Mutations in an antibody Fv designed against antitoxin RelF

The target is antitoxin RelF from Mycobacterium tuberculosis.

Target sequence: MRILPISTIKGKLNEFVDAVSSTQDQITITKNGAPAAVLVGADEWESLQETLYWLAQPGIRESIAEADADIASGRTYGEDEIRAEFGVPRRPH

Starting Fv, numbered sequentially along each chain: VH: QITLKESGPTLVKPTQTLTLTCTFSGFSLTAPWDFISWIRQPPGKALEWLASINGNDKKVYNPSLKSRLTVTKDTSKNQVVLTMTNMDPVDTATYYCARLTAMLFRYWGQGTLVTVSS VL: DIQMTQSPSSLSTSVGDRVTITCRASQDIDIVLAWYQQKPGKAPKLLIYDSSNLYSGVASRFSGSGSGTDFTFTISSLQPEDVATYFCQQTLDMPLTFGQGTKLEIK

Backbone model:
């Protein structure tokens, strides 16, 4: 991961675009000393978008909730969280 | 208010291992461009960067010292720990922890002098 | 590794004088260089980033210039509170490296 001011990027933009396109590395661009943008390769961006699309699918979160519901209803545990809310969020970890 | 403070022993014998703790407050270490870094300064000499660790647990070490250094963090305690093995009198220095944000050392601890002598 | 060489190593001058300190990088670092002030017994304080940009809260008598390999730090009119060691840092690449410092004193 590299962190560079925008003036440095402007002077060698082709070189930096080639670098992020050929690696999974990313470049953080600063303006006035503050992080302002991230340059990322297009293939890596597509992969991130596909992963986010998959994780946003309703069935994934619901499948986790159903496992907890089995516990609550006799051989299950858990409880009112389970049924009270369809699609109730789960702690990521 | 952002603060950093170094703690650990001030006297170490040759061959011993130094362990220093940086306790910080007023911010969380979450962004990939935000690091806690260890820097040392022998008396009257230049600063030497030792190691850095960011919020994504990326660790970077000075290659000349890498075999002797370990940096770890405990985000629940806002602490970063530096371990440096096989101490020698030439390692006598003031040791700083500092916050490196976007490659600039914006906040520094007061430093702790570590003397290595027999 | 990028080596930073600073000159002079020490400087003694009068209040009101213009002070100039130079820093040379062993390779092209564009403008990616910072300057710090360190008073005796204290941690460093950031003064200038990206070669010429004044950090927030820093007095306007401090300035910087340069690109590539040759960089200059200037105090336009030395004040008594400016007694310190000044050093540069390249911020382009790891390992992060510093100039050896310039100790500034008043005659």
């Amino acid at each position: 991961m590299r962190i560079l001011p925008i003036s440095t990027i402007k002077g060698k933009l082709n070189e930096f675009v080639d670098a992020v396109s050929s690696t999974q590395d990313q470049i953080t661009i600063t303006k006035n000393g503050a992080p302002a943008a991230v340059l990322v390769g297009a293939d890596e961006w597509e992969s991130l978008q596909e992963t986010l699309y998959w994780l946003a699918q309703p069935g994934i979160r619901e499948s986790i909730a159903e496992a907890d519901a089995d516990i609550a209803s006799g051989r299950t545990y858990g409880e009112d969280e389970i049924r009270a809310e369809f699609g109730v969020p789960r702690r990521p970890h | 208010q952002i603060t950093l403070k170094e703690s650990g022993p001030t006297l170490v014998k040759p061959t011993q291992t130094l362990t220093l703790t940086c306790t910080f407050s007023g911010f969380s270490l979450t962004a990939p461009w935000d690091f806690i870094s260890w820097i040392r300064q022998p008396p009257g000499k230049a600063l030497e960067w030792l190691a850095s660790i960011n919020g994504n647990d990326k660790k970077v070490y000075n290659p000349s010292l890498k075999s002797r250094l370990t940096v770890t963090k405990d985000t629940s305690k806002n602490q970063v720990v530096l371990t440096m093995t096989n101490m020698d009198p030439v390692d006598t220095a003031t040791y700083y922890c500092a916050r490196l944000t976007a490659m600039l050392f914006r906040y520094w601890g007061q430093g702790t002098l570590v003397t290595v002598s027999s | 590794d990028i080596q930073m060489t600073q000159s002079p190593s020490s400087l003694s001058t009068s209040v009101g004088d213009r002070v100039t300190i130079t820093c040379r990088a062993s390779q092209d670092i564009d403008i990616v260089l910072a300057w710090y002030q360190q008073k005796p017994g204290k941690a460093p304080k950031l003064l200038i980033y990206d070669s010429s940009n004044l950090y927030s809260g820093v007095a306007s008598r401090f300035s910087g210039s340069g690109s590539g390999t040759d960089f200059t730090f200037t105090i336009s009119s030395l004040q008594p509170e400016d007694v310190a060691t000044y050093f540069c840092q390249q911020t382009l690449d790891m390992p992060l490296t510093f100039g050896q410092g310039t100790k500034l004193e008043i005659k």

All structures and binding outcomes here are predicted, not measured.

1. The candidate is heavy-chain p.Arg106Val + light-chain p.Asp30His. In the starting design, the first parent, Arg106 hydrogen-bonds to the backbone of target Gly33, while Asp30 hydrogen-bonds to and rests against target Thr8. The predicted reading is a large loss in affinity. No reliable pose emerges. Valine's side chain cannot donate a hydrogen bond, but either mutation could be responsible.

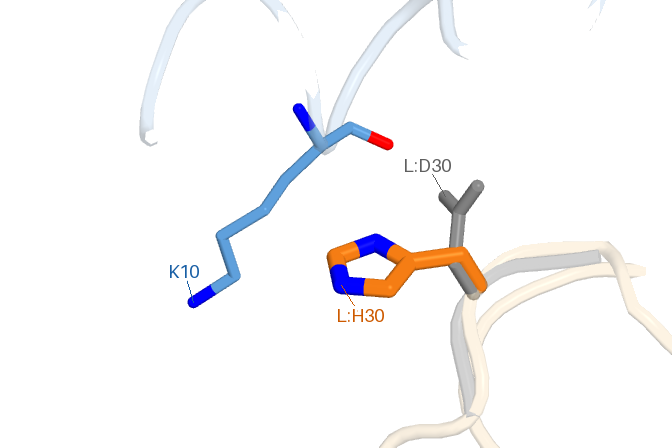
Light-chain p.Asp30His with target Lys10, the parent overlaid on the new pose (old side chain gray, new orange, target blue). Each close-up shows one of several predicted models, with close polar atoms joined by dashes; the discussion ignores those that don't recur across predictions.

2. Heavy-chain p.Trp33Tyr + light-chain p.Ser51Ala replaces a tryptophan lying against target Thr28 and Pro35 and a serine with no steady contact. The computed outcome for binding is a decline. The pose is uncertain, though tyrosine's smaller ring may cover this patch less well than the indole.

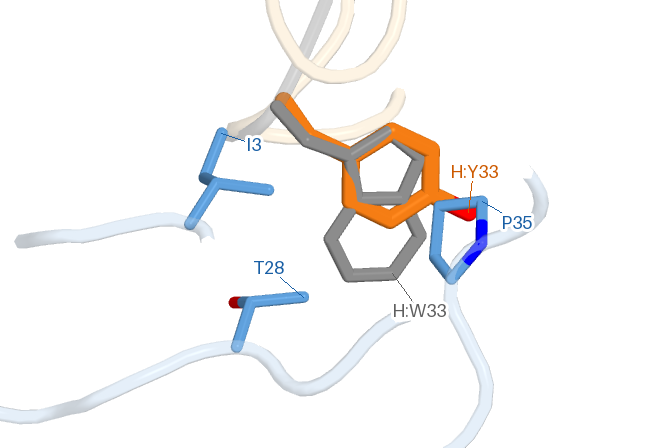
Heavy-chain p.Trp33Tyr with target Ile3, Thr28 and Pro35.

3. Light-chain p.Val32Tyr + p.Asp50Leu changes two residues that both touch target Pro5. The pair is expected to lower affinity sharply. The binder cannot be placed with confidence. Tyrosine may crowd the proline, and leucine removes a charge beside it.

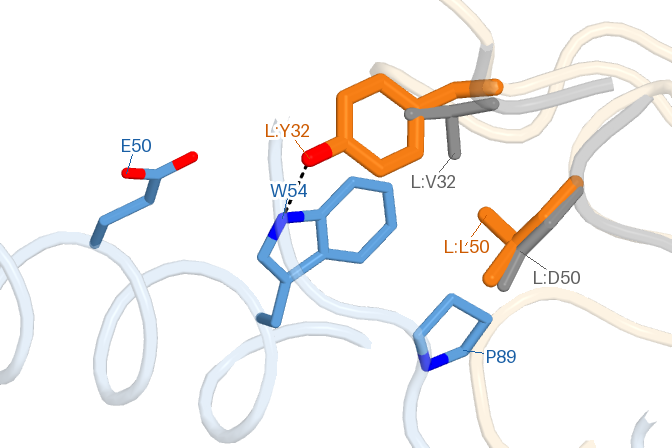
Light-chain p.Val32Tyr + p.Asp50Leu with target Glu50, Trp54 and Pro89, the parent overlaid on the new pose.

4. Light-chain p.Tyr49Ser alters a framework residue that lies against target Asn32 and Gly33 and hydrogen-bonds to the Asn32 backbone. Modelled association is strongly disfavored relative to the parent. There is no dependable pose, but the loss belongs to this mutation alone. Serine keeps a hydroxyl, yet probably lacks both the reach for the backbone and the flat surface to cover the loop.

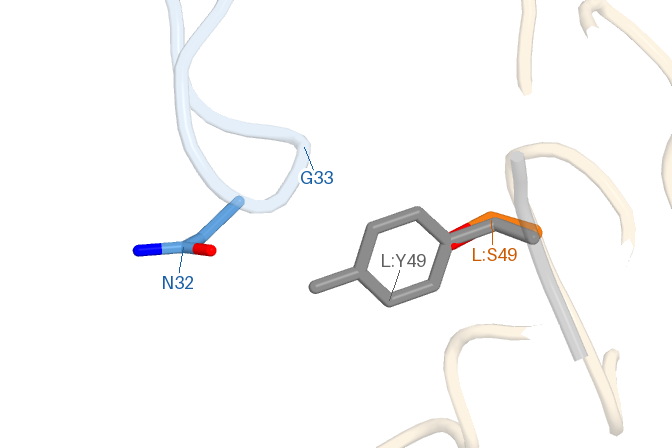
Light-chain p.Tyr49Ser with target Asn32 and Gly33.

5. Heavy-chain p.Asn54Asp + p.Arg106Ser replaces an asparagine without a stable contact and the arginine bonded to target Gly33. In summary, the prediction is a setback. Neither new residue engages the target steadily. The likely cost is the lost hydrogen bond, since arginine's long side chain can reach a backbone carbonyl that a short one cannot.

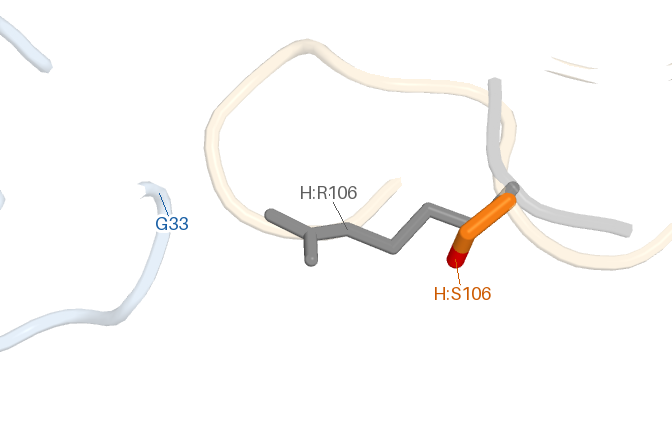
Heavy-chain p.Arg106Ser with target Gly33.

6. Light-chain p.Val32Ala + p.Pro95Thr trims the valine on target Pro5 and replaces a CDR-L3 proline with no regular target partner. The prediction reads as a large drop in affinity. The new contacts are unresolved. Alanine may leave a gap beside target Pro5, although a change in CDR-L3 shape could also contribute.

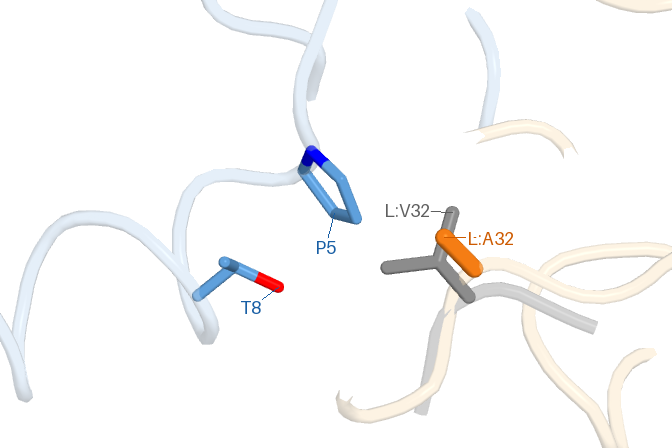
Light-chain p.Val32Ala with target Pro5 and Thr8.

7. Heavy-chain p.Ala102Thr + light-chain p.Tyr49Thr changes the alanine against target Pro35 and the tyrosine on target Asn32 and Gly33. The modelled result is a decline in binding. No trustworthy pose is found. Given candidate 4, losing the tyrosine may be explanation enough, so the effect of heavy-chain Thr102 stays open.

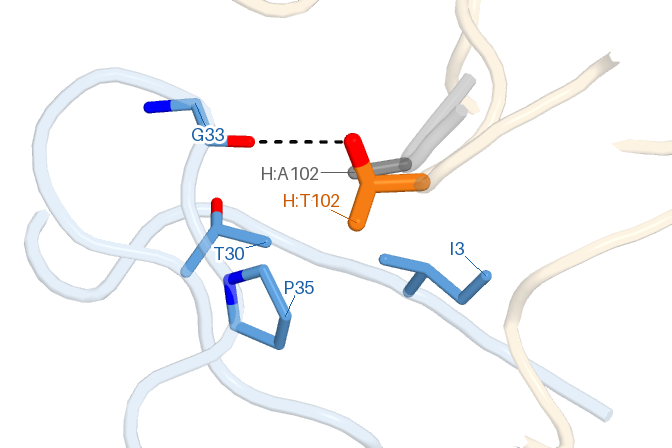
Heavy-chain p.Ala102Thr with target Ile3, Thr30, Gly33 and Pro35.

8. Heavy-chain p.Pro32Ser + p.Phe105Leu replaces a proline resting on target Met1 and a phenylalanine with no lasting contact. The pair is expected to raise affinity slightly, and the candidate becomes the parent. Ser32 only grazes target Met1, and Leu105 finds no steady partner, so the contacts do not explain the gain.

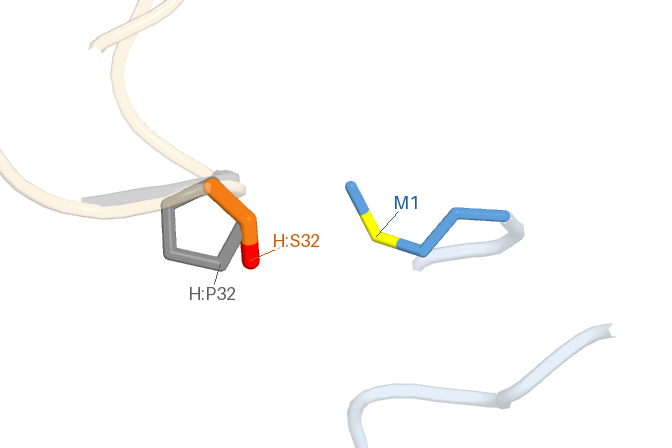
Heavy-chain p.Pro32Ser with target Met1.

9. Heavy-chain p.Ala102Phe + light-chain p.Tyr49Asn exchanges the alanine touching target Pro35 and the tyrosine bonded to target Asn32. Predicted association is heavily disfavored compared with the parent. The binder's placement is uncertain. Phenylalanine may be too bulky here, but the missing tyrosine ring could account for the loss by itself.

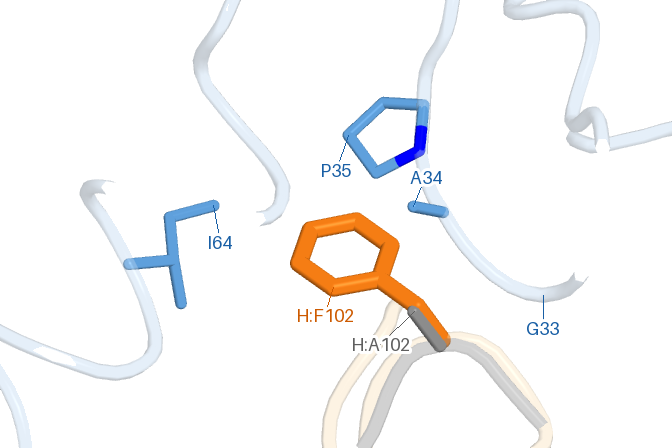
Heavy-chain p.Ala102Phe with target Gly33, Ala34, Pro35 and Ile64, the parent overlaid on the new pose.

10. Light-chain p.Val32Pro + p.Ser52Asn replaces the valine against target Pro5 and a serine with no consistent contact. Overall, the computed result is a setback. Pro32 still touches target Pro5 and Asn52 gains no partner, so the contacts offer no clear cause. Proline's constrained backbone may suit CDR-L1 poorly.

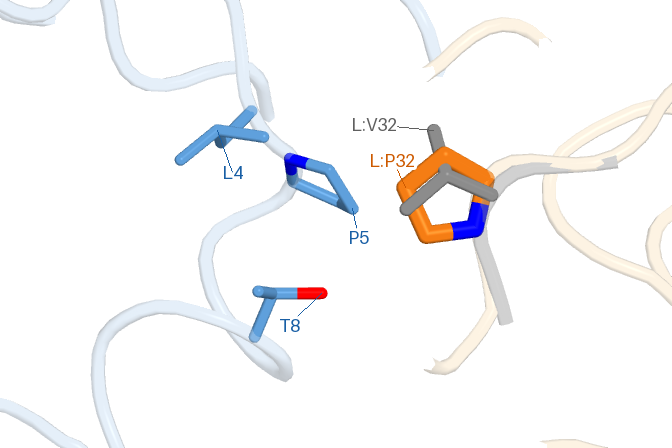
Light-chain p.Val32Pro with target Leu4, Pro5 and Thr8.

11. Heavy-chain p.Thr101Tyr changes a CDR-H3 threonine that has no steady target contact. The prediction points to a gain in affinity, and this candidate becomes the parent. Tyr101 now lies against target Pro35, joining heavy-chain Trp33 and Ala102. Aromatic faces pair well with proline rings, and this added packing probably explains the gain.

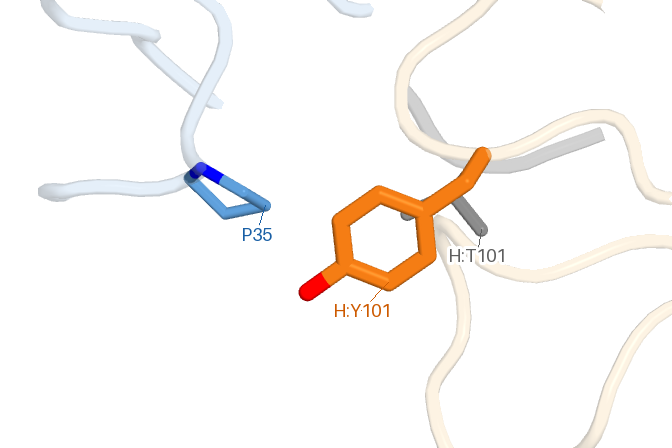
Heavy-chain p.Thr101Tyr with target Pro35.

12. Heavy-chain p.Ala102His + light-chain p.Asp28Trp replaces the alanine on target Pro35 and an aspartate that just brushes target Lys12. The predicted outcome for binding is a steep decline. No pose is convincing. Histidine may not fit where alanine does, though its effect cannot be separated from that of the bulky tryptophan.

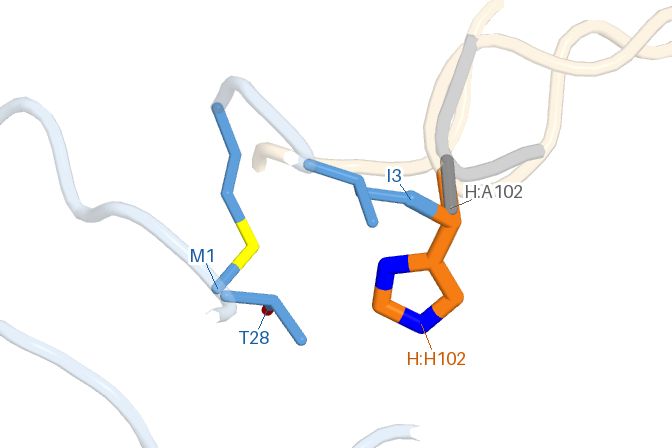
Heavy-chain p.Ala102His with target Met1, Ile3 and Thr28, the parent overlaid on the new pose.

13. Light-chain p.Ile31Glu + p.Val32Pro alters neighbors that both sit against target Pro5. Together they are expected to lower affinity. Glu31 trades that packing for a hydrogen bond to target Ser7, while Pro32 keeps its contact. The polar bond may not repay the lost nonpolar contact, but p.Val32Pro, shared with candidate 10, could also be the cause.

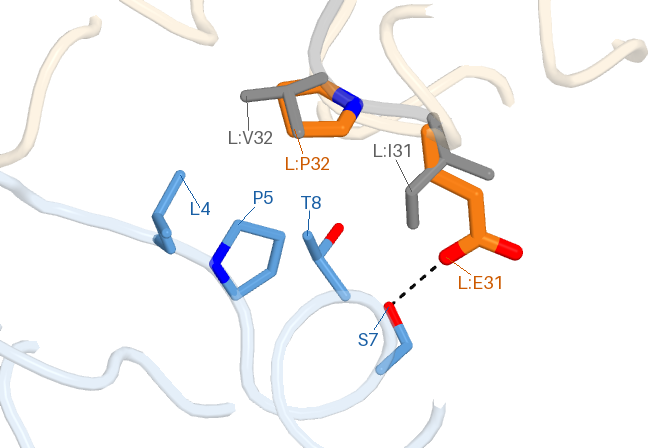
Light-chain p.Ile31Glu + p.Val32Pro with target Leu4, Pro5, Ser7 and Thr8.

14. Light-chain p.Tyr49Gln + p.Asp50Val replaces the tyrosine covering target Asn32 and Gly33 and the aspartate beside target Pro5. Computed association is far less favorable than for the parent. The new contacts cannot be assigned reliably. Glutamine can form hydrogen bonds but presumably cannot stand in for the ring, and the valine's share is unknown.

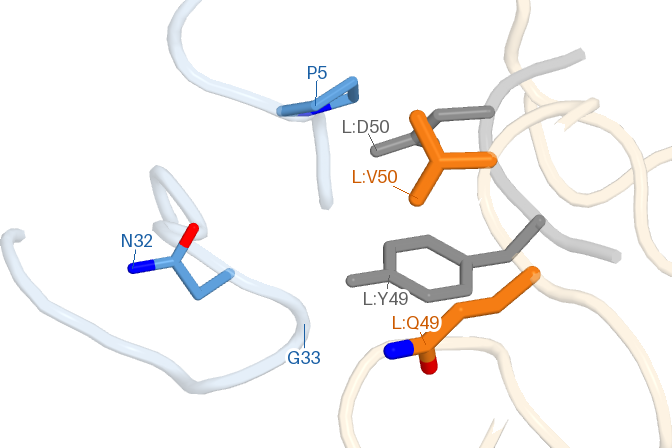
Light-chain p.Tyr49Gln + p.Asp50Val with target Pro5, Asn32 and Gly33.

15. Heavy-chain p.Lys58Leu + light-chain p.Asp30Gln changes a lysine with no stable contact and the aspartate hydrogen-bonded to target Thr8. In short, a major setback is predicted. Leu58 skims target Met1, and Gln30 touches target Thr8 and Lys12 without the hydrogen bond. Light-chain Leu92 picks up target Leu4, while light-chain Ile31 loses target Pro5. The new contacts apparently do not make up for the lost bond and proline packing.

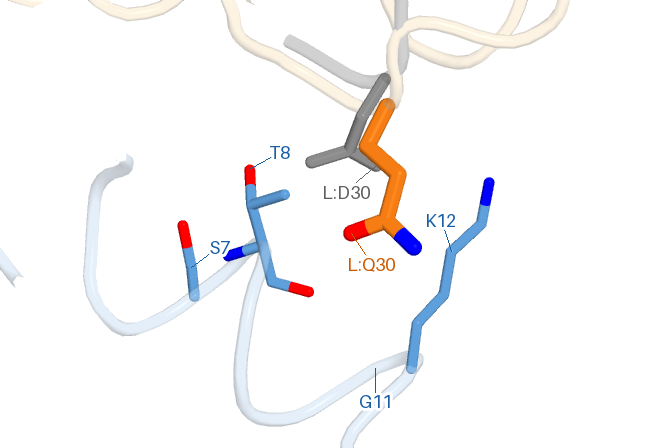
Light-chain p.Asp30Gln with target Ser7, Thr8, Gly11 and Lys12.

16. Light-chain p.Met94Leu + p.Pro95Val changes two CDR-L3 residues, neither in steady contact with the target. The modelled reading is a gain in affinity, and the candidate becomes the parent. Leu94 only brushes target Met1 and Val95 has no regular partner, but heavy-chain Lys58 now rests against Met1. The benefit may be indirect, through a reshaped loop, and neither mutation can be credited alone.

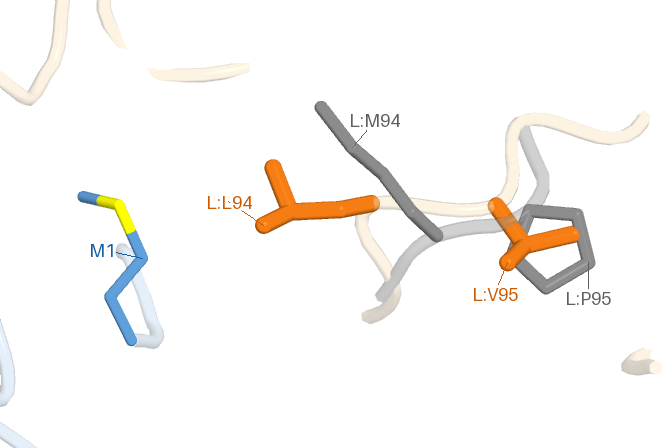
Light-chain p.Met94Leu + p.Pro95Val with target Met1.

17. Heavy-chain p.Tyr101Ile + light-chain p.Ser52Asn replaces the tyrosine on target Pro35 and a serine with no lasting contact. The expected outcome for binding is a decline. Neither new residue holds a target contact, although heavy-chain Phe35 now meets target Met1. Isoleucine, branched near the backbone like the original threonine, probably cannot reach target Pro35 as the ring does.

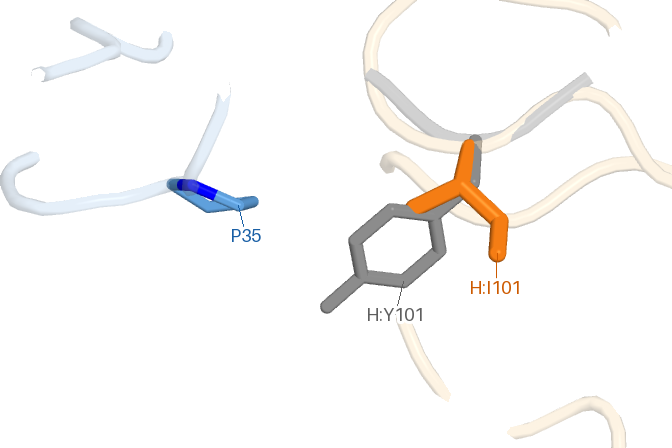
Heavy-chain p.Tyr101Ile with target Pro35.

The best design is candidate 16, which carries heavy-chain p.Pro32Ser + p.Thr101Tyr + p.Phe105Leu and light-chain p.Met94Leu + p.Pro95Val. It is predicted to bind far better than the starting design, with moderate confidence in the modelled interface.

Final sequence: VH: QITLKESGPTLVKPTQTLTLTCTFSGFSLTASWDFISWIRQPPGKALEWLASINGNDKKVYNPSLKSRLTVTKDTSKNQVVLTMTNMDPVDTATYYCARLYAMLLRYWGQGTLVTVSS VL: DIQMTQSPSSLSTSVGDRVTITCRASQDIDIVLAWYQQKPGKAPKLLIYDSSNLYSGVASRFSGSGSGTDFTFTISSLQPEDVATYFCQQTLDLVLTFGQGTKLEIK

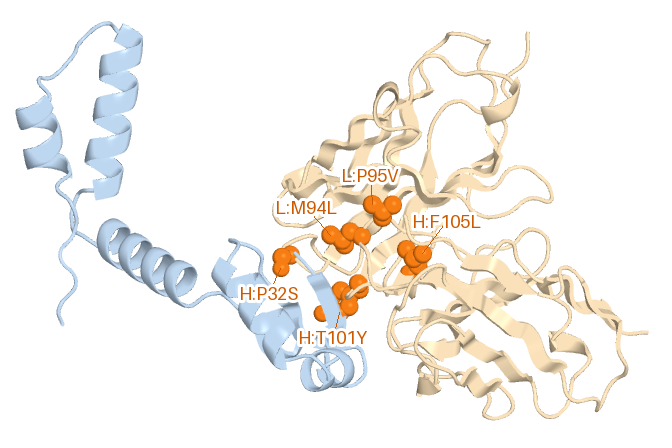
The final complex, with the target pale blue, the binder pale orange and side chains that differ from the start as orange spheres.

Against RelF, the predictions favor packing around two target prolines, supported by hydrogen bonds. Target Pro35 is best served by aromatic heavy-chain Trp33 and Tyr101 beside a small Ala102, with Tyr101 the one gain traced to a single mutation. Heavy-chain Trp33 also covers target Thr28 and, with heavy-chain Met103, target Ile3. Target Pro5 favors the medium-sized aliphatic light-chain Ile31 and Val32, alongside Asp50. At the target's N-terminus, heavy-chain Lys58 lies against Met1.

The favored hydrogen bonds run from light-chain Tyr49 and heavy-chain Arg106 to the target backbone at Asn32 and Gly33 respectively, and from the short, acidic light-chain Asp30 to target Thr8. The predictions argue most directly against removing the light-chain Tyr49 ring. On the weaker evidence of paired mutations, they also discourage shortening heavy-chain Arg106, enlarging heavy-chain Ala102, replacing light-chain Asp30 or Asp50, and putting alanine, tyrosine or proline at light-chain position 32. The predicted gains come from keeping this core and changing positions that initially have a peripheral contact or no steady one.